# Supplementary Note: Mutations in a Nanobody Interface with a DUF493 Domain-Containing Protein

## The starting design and its pose

The target was a DUF493 domain-containing protein from unclassified Flavobacteriaceae, and the binder was a nanobody of 112 residues. No laboratory measurements were used: structures and binding effects alike are computational predictions. Residues are numbered sequentially along each chain, so nanobody positions may differ from standard antibody schemes.

Target sequence: MSLNANNDEFYSRFHEQLKKSQSWPGKYMFKFILKSNHTDINKLKDFFKKFKKKISIRSSSKENYISITITVSLISSQDVILTYKKVSKIKGIIMI

Starting binder sequence: EVQLVESGGGLVQAGGSLRLSCVASGIIFSILGMAWYRQPPGNERDWVATIIFSFLFYADSVKGRFTVSRDNAKNTLYLQMNSLEPEDTATYYCWDIFSQIWGQGTLVTVSS

Backbone model:
């Protein structure tokens, strides 16, 4: 999923809000839905491999999805923006 | 400072319809990443639907029955719920994905 030019304007505004709304370094919680595909889960985990993080996973066999929550300790609000841009490229990920 | 307020819940008979609203206040930018969750009595809060930029996603159990829409001028997120079933009984919450703010919830009860 590629982001268009209007998304750049959104990310700029979002970055300003993040700087105001909490102190940095700080924690940010990413929440995702993934289809039951372990390859996509590993790609997602690899993006966060070098960060201090807490991961919580819940399976939904009825919906055939995995719900994953990754709470990450990040140095700056810009890291949140960069992370969203990177993970949006993973096919089958739904941000929640 | 940032608040989400859900409304539109109530008691409805199976097969009926409801439209939920979620009004965002105190946010400077538009509501471009929002989700609906629901918490059935005695259960965990479950993902229902997401609208993010121009993309829409639904949990399989609600696909074809529920529709998410957004009015950016009013900072309002909607959930149109049709063909309601008793299993849809839950407190419904809106969630701002980027700001990470929950609403207070609105109760939907579907009677048989």
């Amino acid at each position: 999923m590629s982001l268009n030019a209007n998304n750049d304007e959104f990310y700029s505004r979002f970055h300003e809000q993040l700087k105001k709304s909490q102190s940095w370094p700080g924690k940010y919680m990413f929440k995702f839905i993934l289809k039951s595909n372990h390859t996509d889960i590993n790609k997602l985990k690899d993006f966060f491999k070098k960060f201090k993080k807490k991961i919580s996973i819940r399976s939904s066999s009825k919906e055939n999805y995995i719900s994953i929550t990754i709470t990450v300790s990040l140095i700056s609000s810009q890291d949140v923006i960069l992370t969203y841009k990177k993970v949006s490229k993973i096919k089958g990920i739904i941000m929640i | 400072e940032v608040q989400l307020v859900e409304s539109g819940g109530g008691l409805v008979q199976a097969g009926g319809s409801l439209r939920l609203s979620c009004v965002a206040s105190g946010i400077i930018f538009s509501i471009l990443g929002m989700a609906w969750y629901r918490q059935p009595p005695g259960n965990e809060r479950d993902w229902v639907a997401t609208i993010i930029f121009s993309f829409l996603f639904y949990a399989d159990s609600v696909k074809g029955r529920f529709t998410v829409s957004r009015d950016n001028a009013k900072n309002t997120l909607y959930l149109q719920m049709n063909s309601l079933e008793p299993e849809d009984t839950a407190t419904y919450y809106c969630w701002d994905i980027f700001s990470q703010i929950w609403g207070q919830g609105t109760l939907v009860t579907v009677s048989s």

In the starting model, binder residues F29 and L32 (CDR1), F53 (CDR2) and F98 (CDR3) gathered around F10 on a target helix, with F29 and F98 also reaching F14. Elsewhere in CDR3, W95 and Q100 lay along the target strand containing Y28, M29 and K31. The binder's framework supplied W47, which sat among target residues I33, Y65, I94 and I96, and the acidic pair E44 and D46, which formed salt bridges with target R58. T50 in CDR2 hydrogen-bonded to the backbone of target M95.

Each variant below was compared with the parent, meaning the best design up to that point.

## CDR3 at the Y28–M29 strand

Introducing Q100Y into the binder was predicted to decrease its affinity for the target by a large margin, so the parent stayed. In the parent, the Q100 side chain rested on target Y28 and M29 and hydrogen-bonded to the backbone of M29. With Y100 the model found no dependable placement. A likely reason is that tyrosine lacks the amide group that glutamine used there.

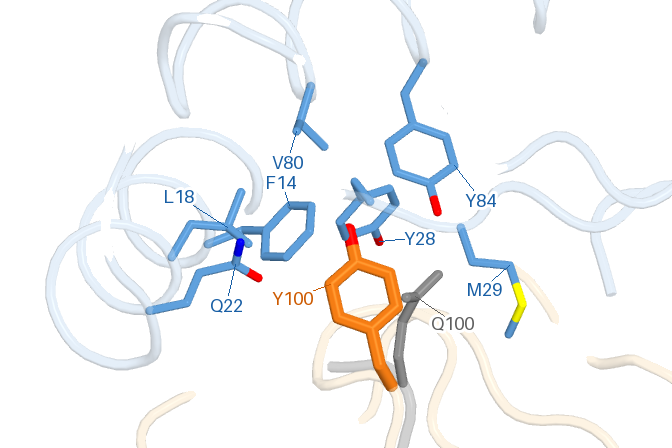
Close-up of Q100Y laid onto the parent's pose, with the old side chain gray, the new one orange, and target residues including Y28, M29 and Y84 blue. Each close-up shows one of several predicted models, with close polar atoms joined by dashes; a bond that most other predictions lack is treated as absent in the text.

Swapping in F53H and F98Y together was predicted to leave the binder a much weaker binder of the target, and the parent was kept. F53 had touched target L3, N7 and F10; F98 had sat against F10, F14 and Y84, while its backbone hydrogen-bonded to Y28. Neither new residue was placed reliably. The hydroxyl of Y98 may have been unwelcome in such a hydrophobic spot, but the pair does not show which mutation did the harm.

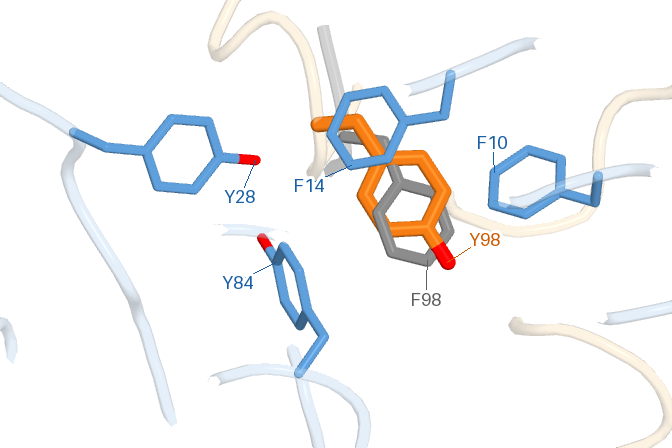
Close-up of F98Y laid onto the parent's pose, with target residues F10, F14, Y28 and Y84.

The thing to know about Q100V is that it was predicted to weaken the interaction with the target severely; the parent was unchanged. Here too the pose became unreliable. Valine's side chain cannot hydrogen-bond, so the link to the backbone of target M29 could not be replaced, which probably contributed.

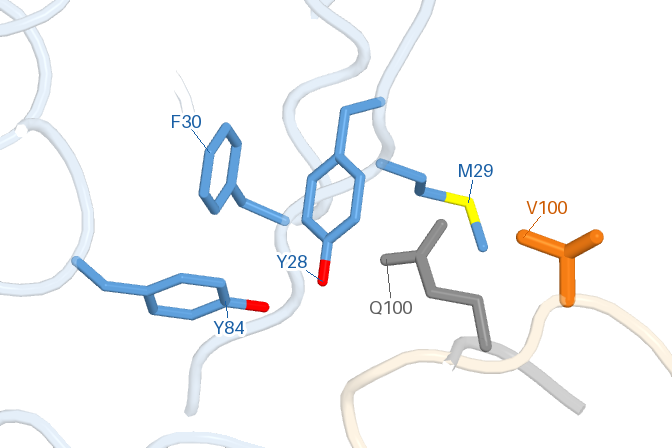
Close-up of Q100V laid onto the parent's pose, with target residues Y28, M29, F30 and Y84.

## CDR1 and CDR3 along the target helix

Introducing L32F into the binder was predicted to leave its affinity for the target about unchanged, and the parent was retained. L32 had lain against target F10, and F32 did the same. One hydrophobic side chain replaced another, which plausibly explains the small effect.

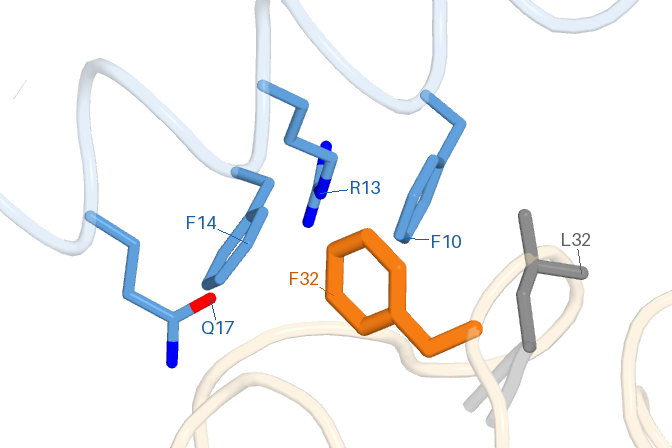
Close-up of L32F, with target residues F10, R13, F14 and Q17.

Swapping in L32Y was predicted to leave the binder about as good a binder of the target as the parent, which again stood. Y32 kept the contact with target F10, and nearby I28 of the binder gained one with Q17. The aromatic ring probably preserved the contact, while the added hydroxyl found no listed partner.

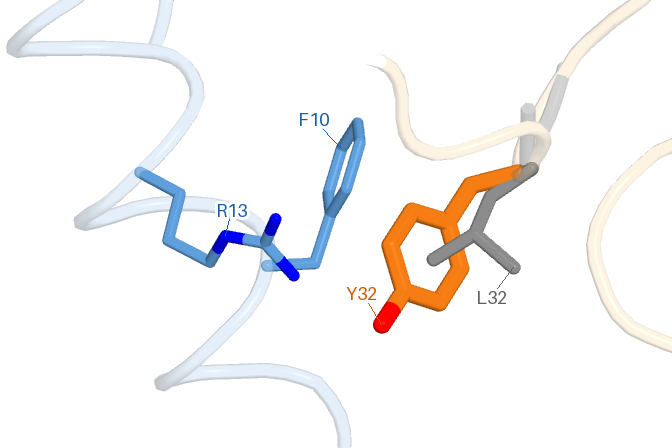
Close-up of L32Y, with target residues F10 and R13.

The thing to know about F98R is that it was predicted to weaken the interaction with the target greatly, so the parent remained. F98 had been surrounded by the rings of target F10, F14 and Y84. R98 had no trustworthy pose, and a positive charge was probably a poor exchange for a hydrophobic ring in that setting.

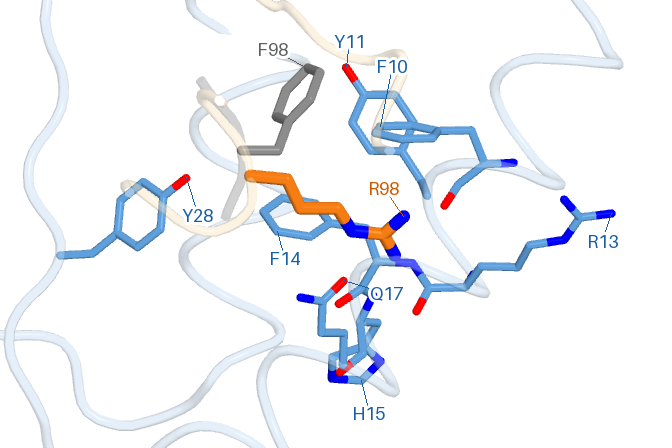
Close-up of F98R laid onto the parent's pose, with target residues including F10, R13, F14 and Y28.

Introducing T50M and Q100W together into the binder was predicted to decrease its affinity for the target sharply; the parent was kept. Both original side chains had hydrogen-bonded to target backbone, T50 at M95 and Q100 at M29. Neither replacement settled into a credible position. Since Q100Y and Q100V had each been damaging alone, Q100W may account for the loss, and T50M cannot be judged from this pair.

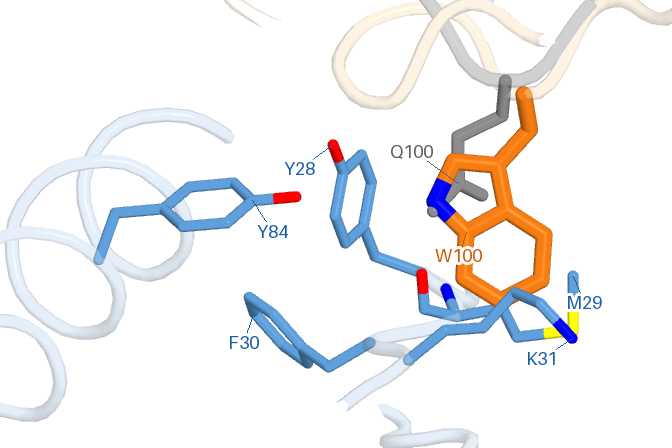
Close-up of Q100W laid onto the parent's pose, with target residues Y28, M29, F30, K31 and Y84.

Swapping in I27E was predicted to leave the binder a stronger binder of the target, and this variant became the new parent. I27 in CDR1 had made only slight contact with target Q17. E27 instead formed a salt bridge with target K20, a pairing of opposite charges that probably underlies the gain.

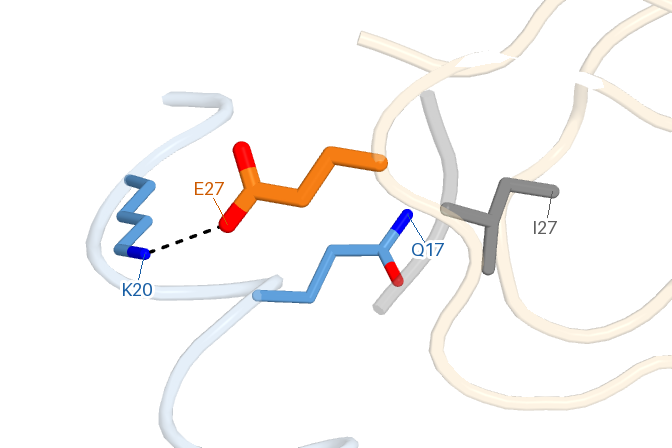
Close-up of I27E, with target residues Q17 and K20.

## CDR3, CDR1 and CDR2 around the helix and C-terminal loop

The thing to know about F98I combined with Q100F is that the pair was predicted to weaken the interaction with the target heavily, leaving the I27E parent in place. Confidence in the pose was lost at both positions. Phenylalanine cannot replace the side-chain hydrogen bond of Q100 to the backbone of target M29, a probable contributor. What F98I would do alone remains unknown.

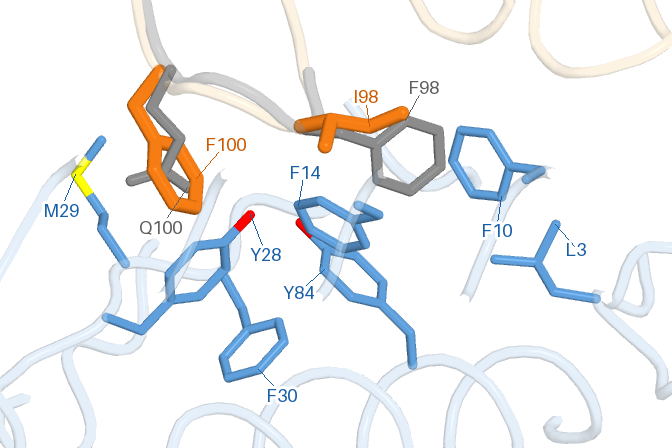
Close-up of F98I and Q100F laid onto the parent's pose, with target residues including F10, F14, Y28 and M29.

Introducing F98V into the binder was predicted to increase its affinity for the target, and the variant became the parent. V98 kept contact with target F14 and gained Q17, but gave up F10, Y84 and the backbone hydrogen bond to Y28. CDR1 rearranged too: S30 hydrogen-bonded to R13 through its side chain and to Q17 through its backbone, while F29 left F10 and F14 for K20. The smaller hydrophobic side chain may have allowed this new arrangement.

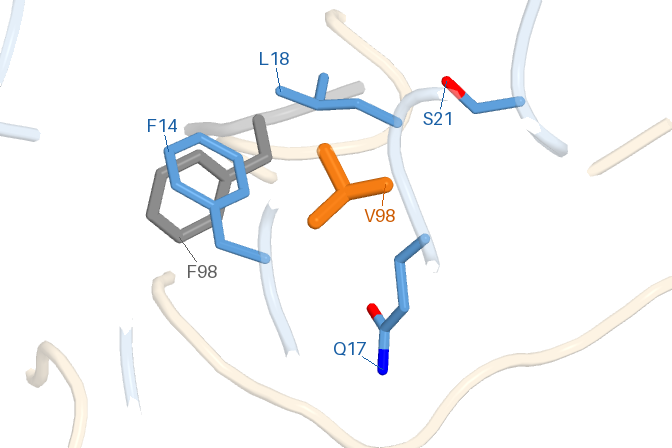
Close-up of F98V, with the old binder laid onto the new pose and target residues F14, Q17, L18 and S21.

Swapping in F29V and F57W together was predicted to leave the binder a weaker binder of the target, so the parent stood. F29 had touched target Q17 and K20, whereas V29 held no steady contact, perhaps because it is smaller. W57 kept F57's contact with I94 but lost the one with S2. Two CDR3 contacts also disappeared, I97 with Y84 and W102 with K31. The two mutations' effects cannot be separated.

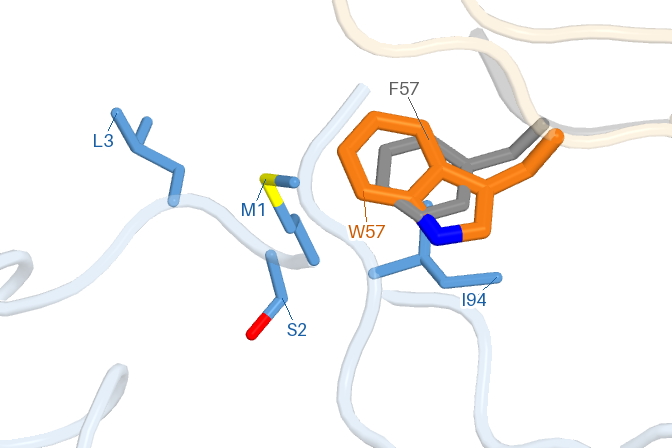
Close-up of F57W, with target residues M1, S2, L3 and I94.

The thing to know about F53K combined with F57Y is that the pair was predicted to strengthen the interaction with the target, and it was carried forward as the new parent. K53 stayed against target F10 and hydrogen-bonded to N7, which the phenylalanine side chain could not do. Y57 kept I94 and lost S2. Elsewhere, T50 regained its hydrogen bond to the backbone of M95, I97 reached M95, and V98 reached L18, although F29 lost K20. The new polar contact probably helped, but the credit cannot be divided between the two mutations.

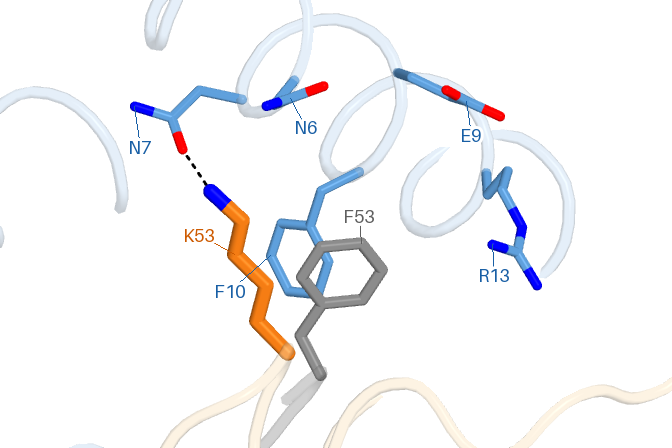
Close-up of F53K, with target residues N6, N7, E9, F10 and R13.

Introducing F55K into the binder was predicted to leave its affinity for the target about unchanged, and the parent was kept. Neither F55 nor K55, both in CDR2, had a steady target contact, which fits the result. The only listed change was that I97 let go of target M95.

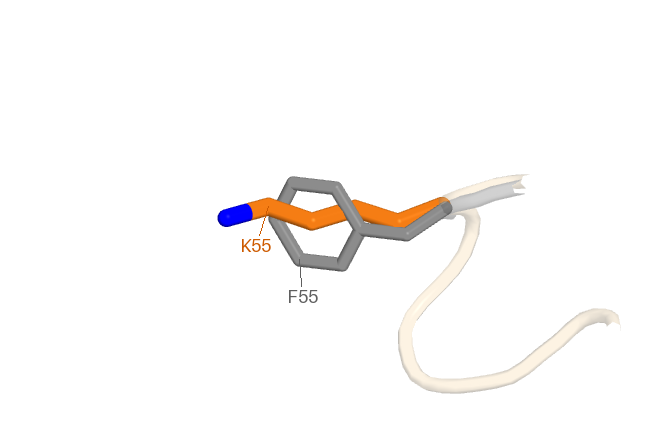
Close-up of F55K, with no target residue close enough to be drawn.

## The CDR3 core and its flanking loops

Swapping in I97F was predicted to leave the binder about as good a binder of the target as before, so the parent was retained. F97 kept I97's contacts with target M95 and I96 and its backbone hydrogen bond to Y28, and added F14. V98 gained a backbone hydrogen bond to S21, but W47 lost Y65 and I52 lost M95. These gains and losses may have offset each other.

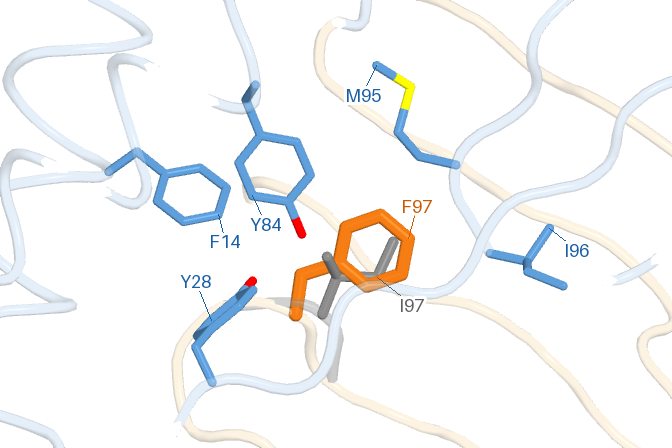
Close-up of I97F, with target residues F14, Y28, Y84, M95 and I96.

The thing to know about W95Q is that it was predicted to weaken the interaction with the target drastically; the parent remained. W95 had lain against target K31, which Q95 scarcely reached. Hydrogen bonds were lost elsewhere as well: S30 to R13, T50 to the backbone of M95, and the backbone of I97 to Y28. Glutamine lacks tryptophan's broad aromatic surface, a likely source of the trouble.

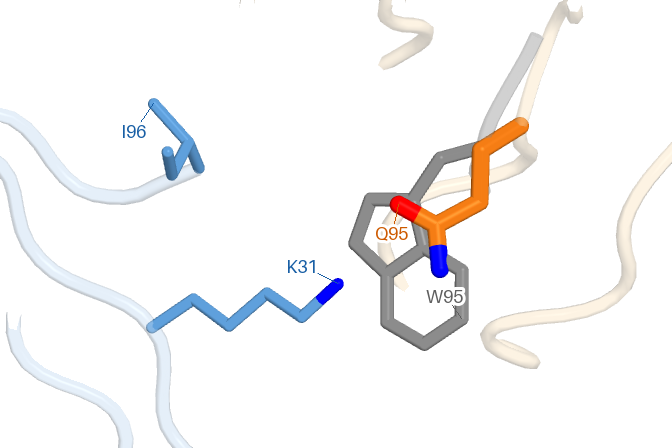
Close-up of W95Q, with target residues K31 and I96.

Introducing I28L and Y57D together into the binder was predicted to decrease its affinity for the target by a wide margin, and the parent was kept. I28 had only grazed target K20, while Y57 had rested on I94. No reliable placement emerged for either new residue. A negative charge facing hydrophobic I94 is the more obvious liability, though the pair does not isolate it.

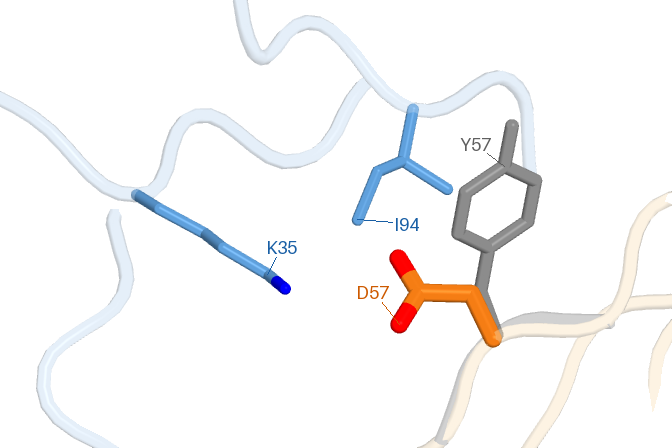
Close-up of Y57D laid onto the parent's pose, with target residues K35 and I94.

Swapping in V98D and Q100W together was predicted to leave the binder a far weaker binder of the target, so the parent stayed. V98 had sat against target F14, Q17 and L18, and Q100 had hydrogen-bonded to both Y28 and the backbone of M29. The model lost confidence in both positions. Aspartate's charge probably suited the hydrophobic contacts poorly, but the change at position 100 may also have contributed.

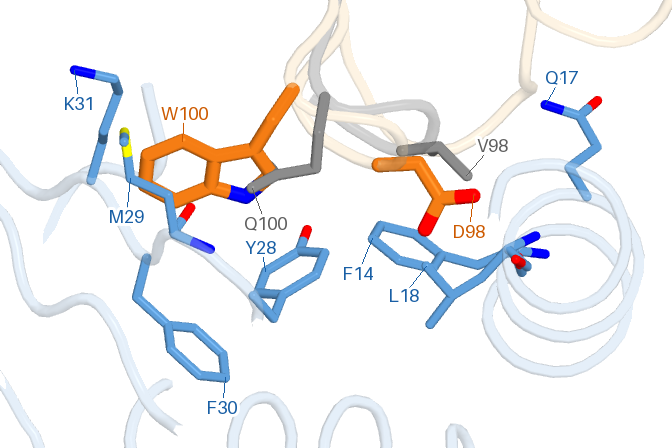
Close-up of V98D and Q100W laid onto the parent's pose, with target residues including F14, L18, Y28 and M29.

The thing to know about F29Y is that it was predicted to leave the interaction with the target essentially alone, and the parent did not change. In this parent F29 made only marginal contact with target Q17, and so did Y29. With so little contact at stake, a small effect is unsurprising.

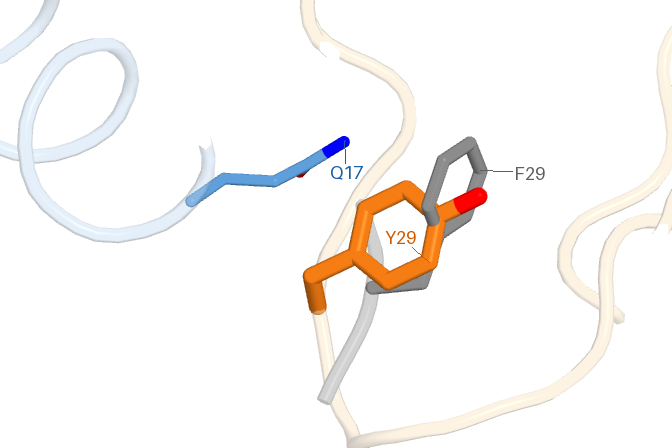
Close-up of F29Y, with target residue Q17.

## The final design

The best design was the parent carrying I27E, F98V, F53K and F57Y. It was predicted to bind far more strongly than the starting design, with a confidently modelled interface.

Final binder sequence: EVQLVESGGGLVQAGGSLRLSCVASGEIFSILGMAWYRQPPGNERDWVATIIKSFLYYADSVKGRFTVSRDNAKNTLYLQMNSLEPEDTATYYCWDIVSQIWGQGTLVTVSS

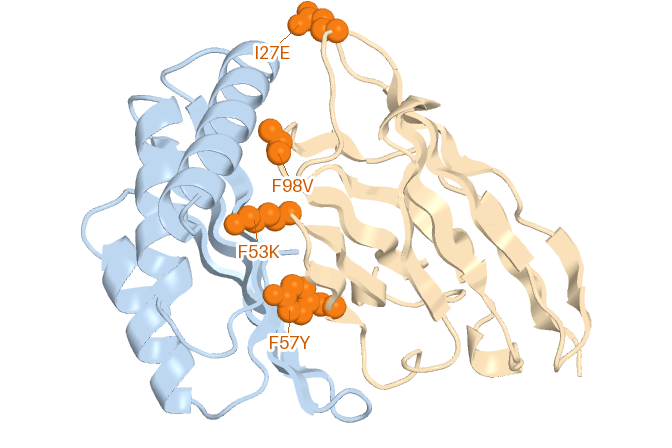
The whole final complex, with the target pale blue, the binder pale orange, and side chains that differ from the start shown as orange spheres.

## What this target wants from a binder

The predictions favor a CDR3 that keeps glutamine at position 100, where its side chain can hydrogen-bond to the backbone of target M29. Tyrosine and valine were each predicted to be very damaging there; tryptophan and phenylalanine appeared only in damaging pairs. Position 95 favors tryptophan against K31, and glutamine was a poor substitute. Position 98 favors a compact hydrophobic residue, valine, near F14, Q17 and L18. Arginine was strongly disfavored, and aspartate and tyrosine fared badly in pairs, so charge or added polarity is best avoided there. Isoleucine at 98 remains unresolved.

On the CDR1 side, an acidic residue at position 27 was predicted to help by pairing with K20, although that salt bridge was not among the contacts listed for the final model. Position 32 tolerated leucine, phenylalanine or tyrosine near F10, and position 29 tolerated phenylalanine or tyrosine. In CDR2, lysine at 53, near N7 and F10, and tyrosine at 57, against I94, were favored as a pair; their separate contributions are unknown. Aspartate at 57 is a doubtful choice, having been tested only alongside I28L.

Some contacts held in the final model without being tested by mutation: W47 among I33, Y65, I94 and I96, and E44 and D46 with R58. They are reasonable to preserve, but their importance is an inference from the modelled pose. Positions 55 and 97 appear more permissive, since F55K and I97F were each predicted to change little.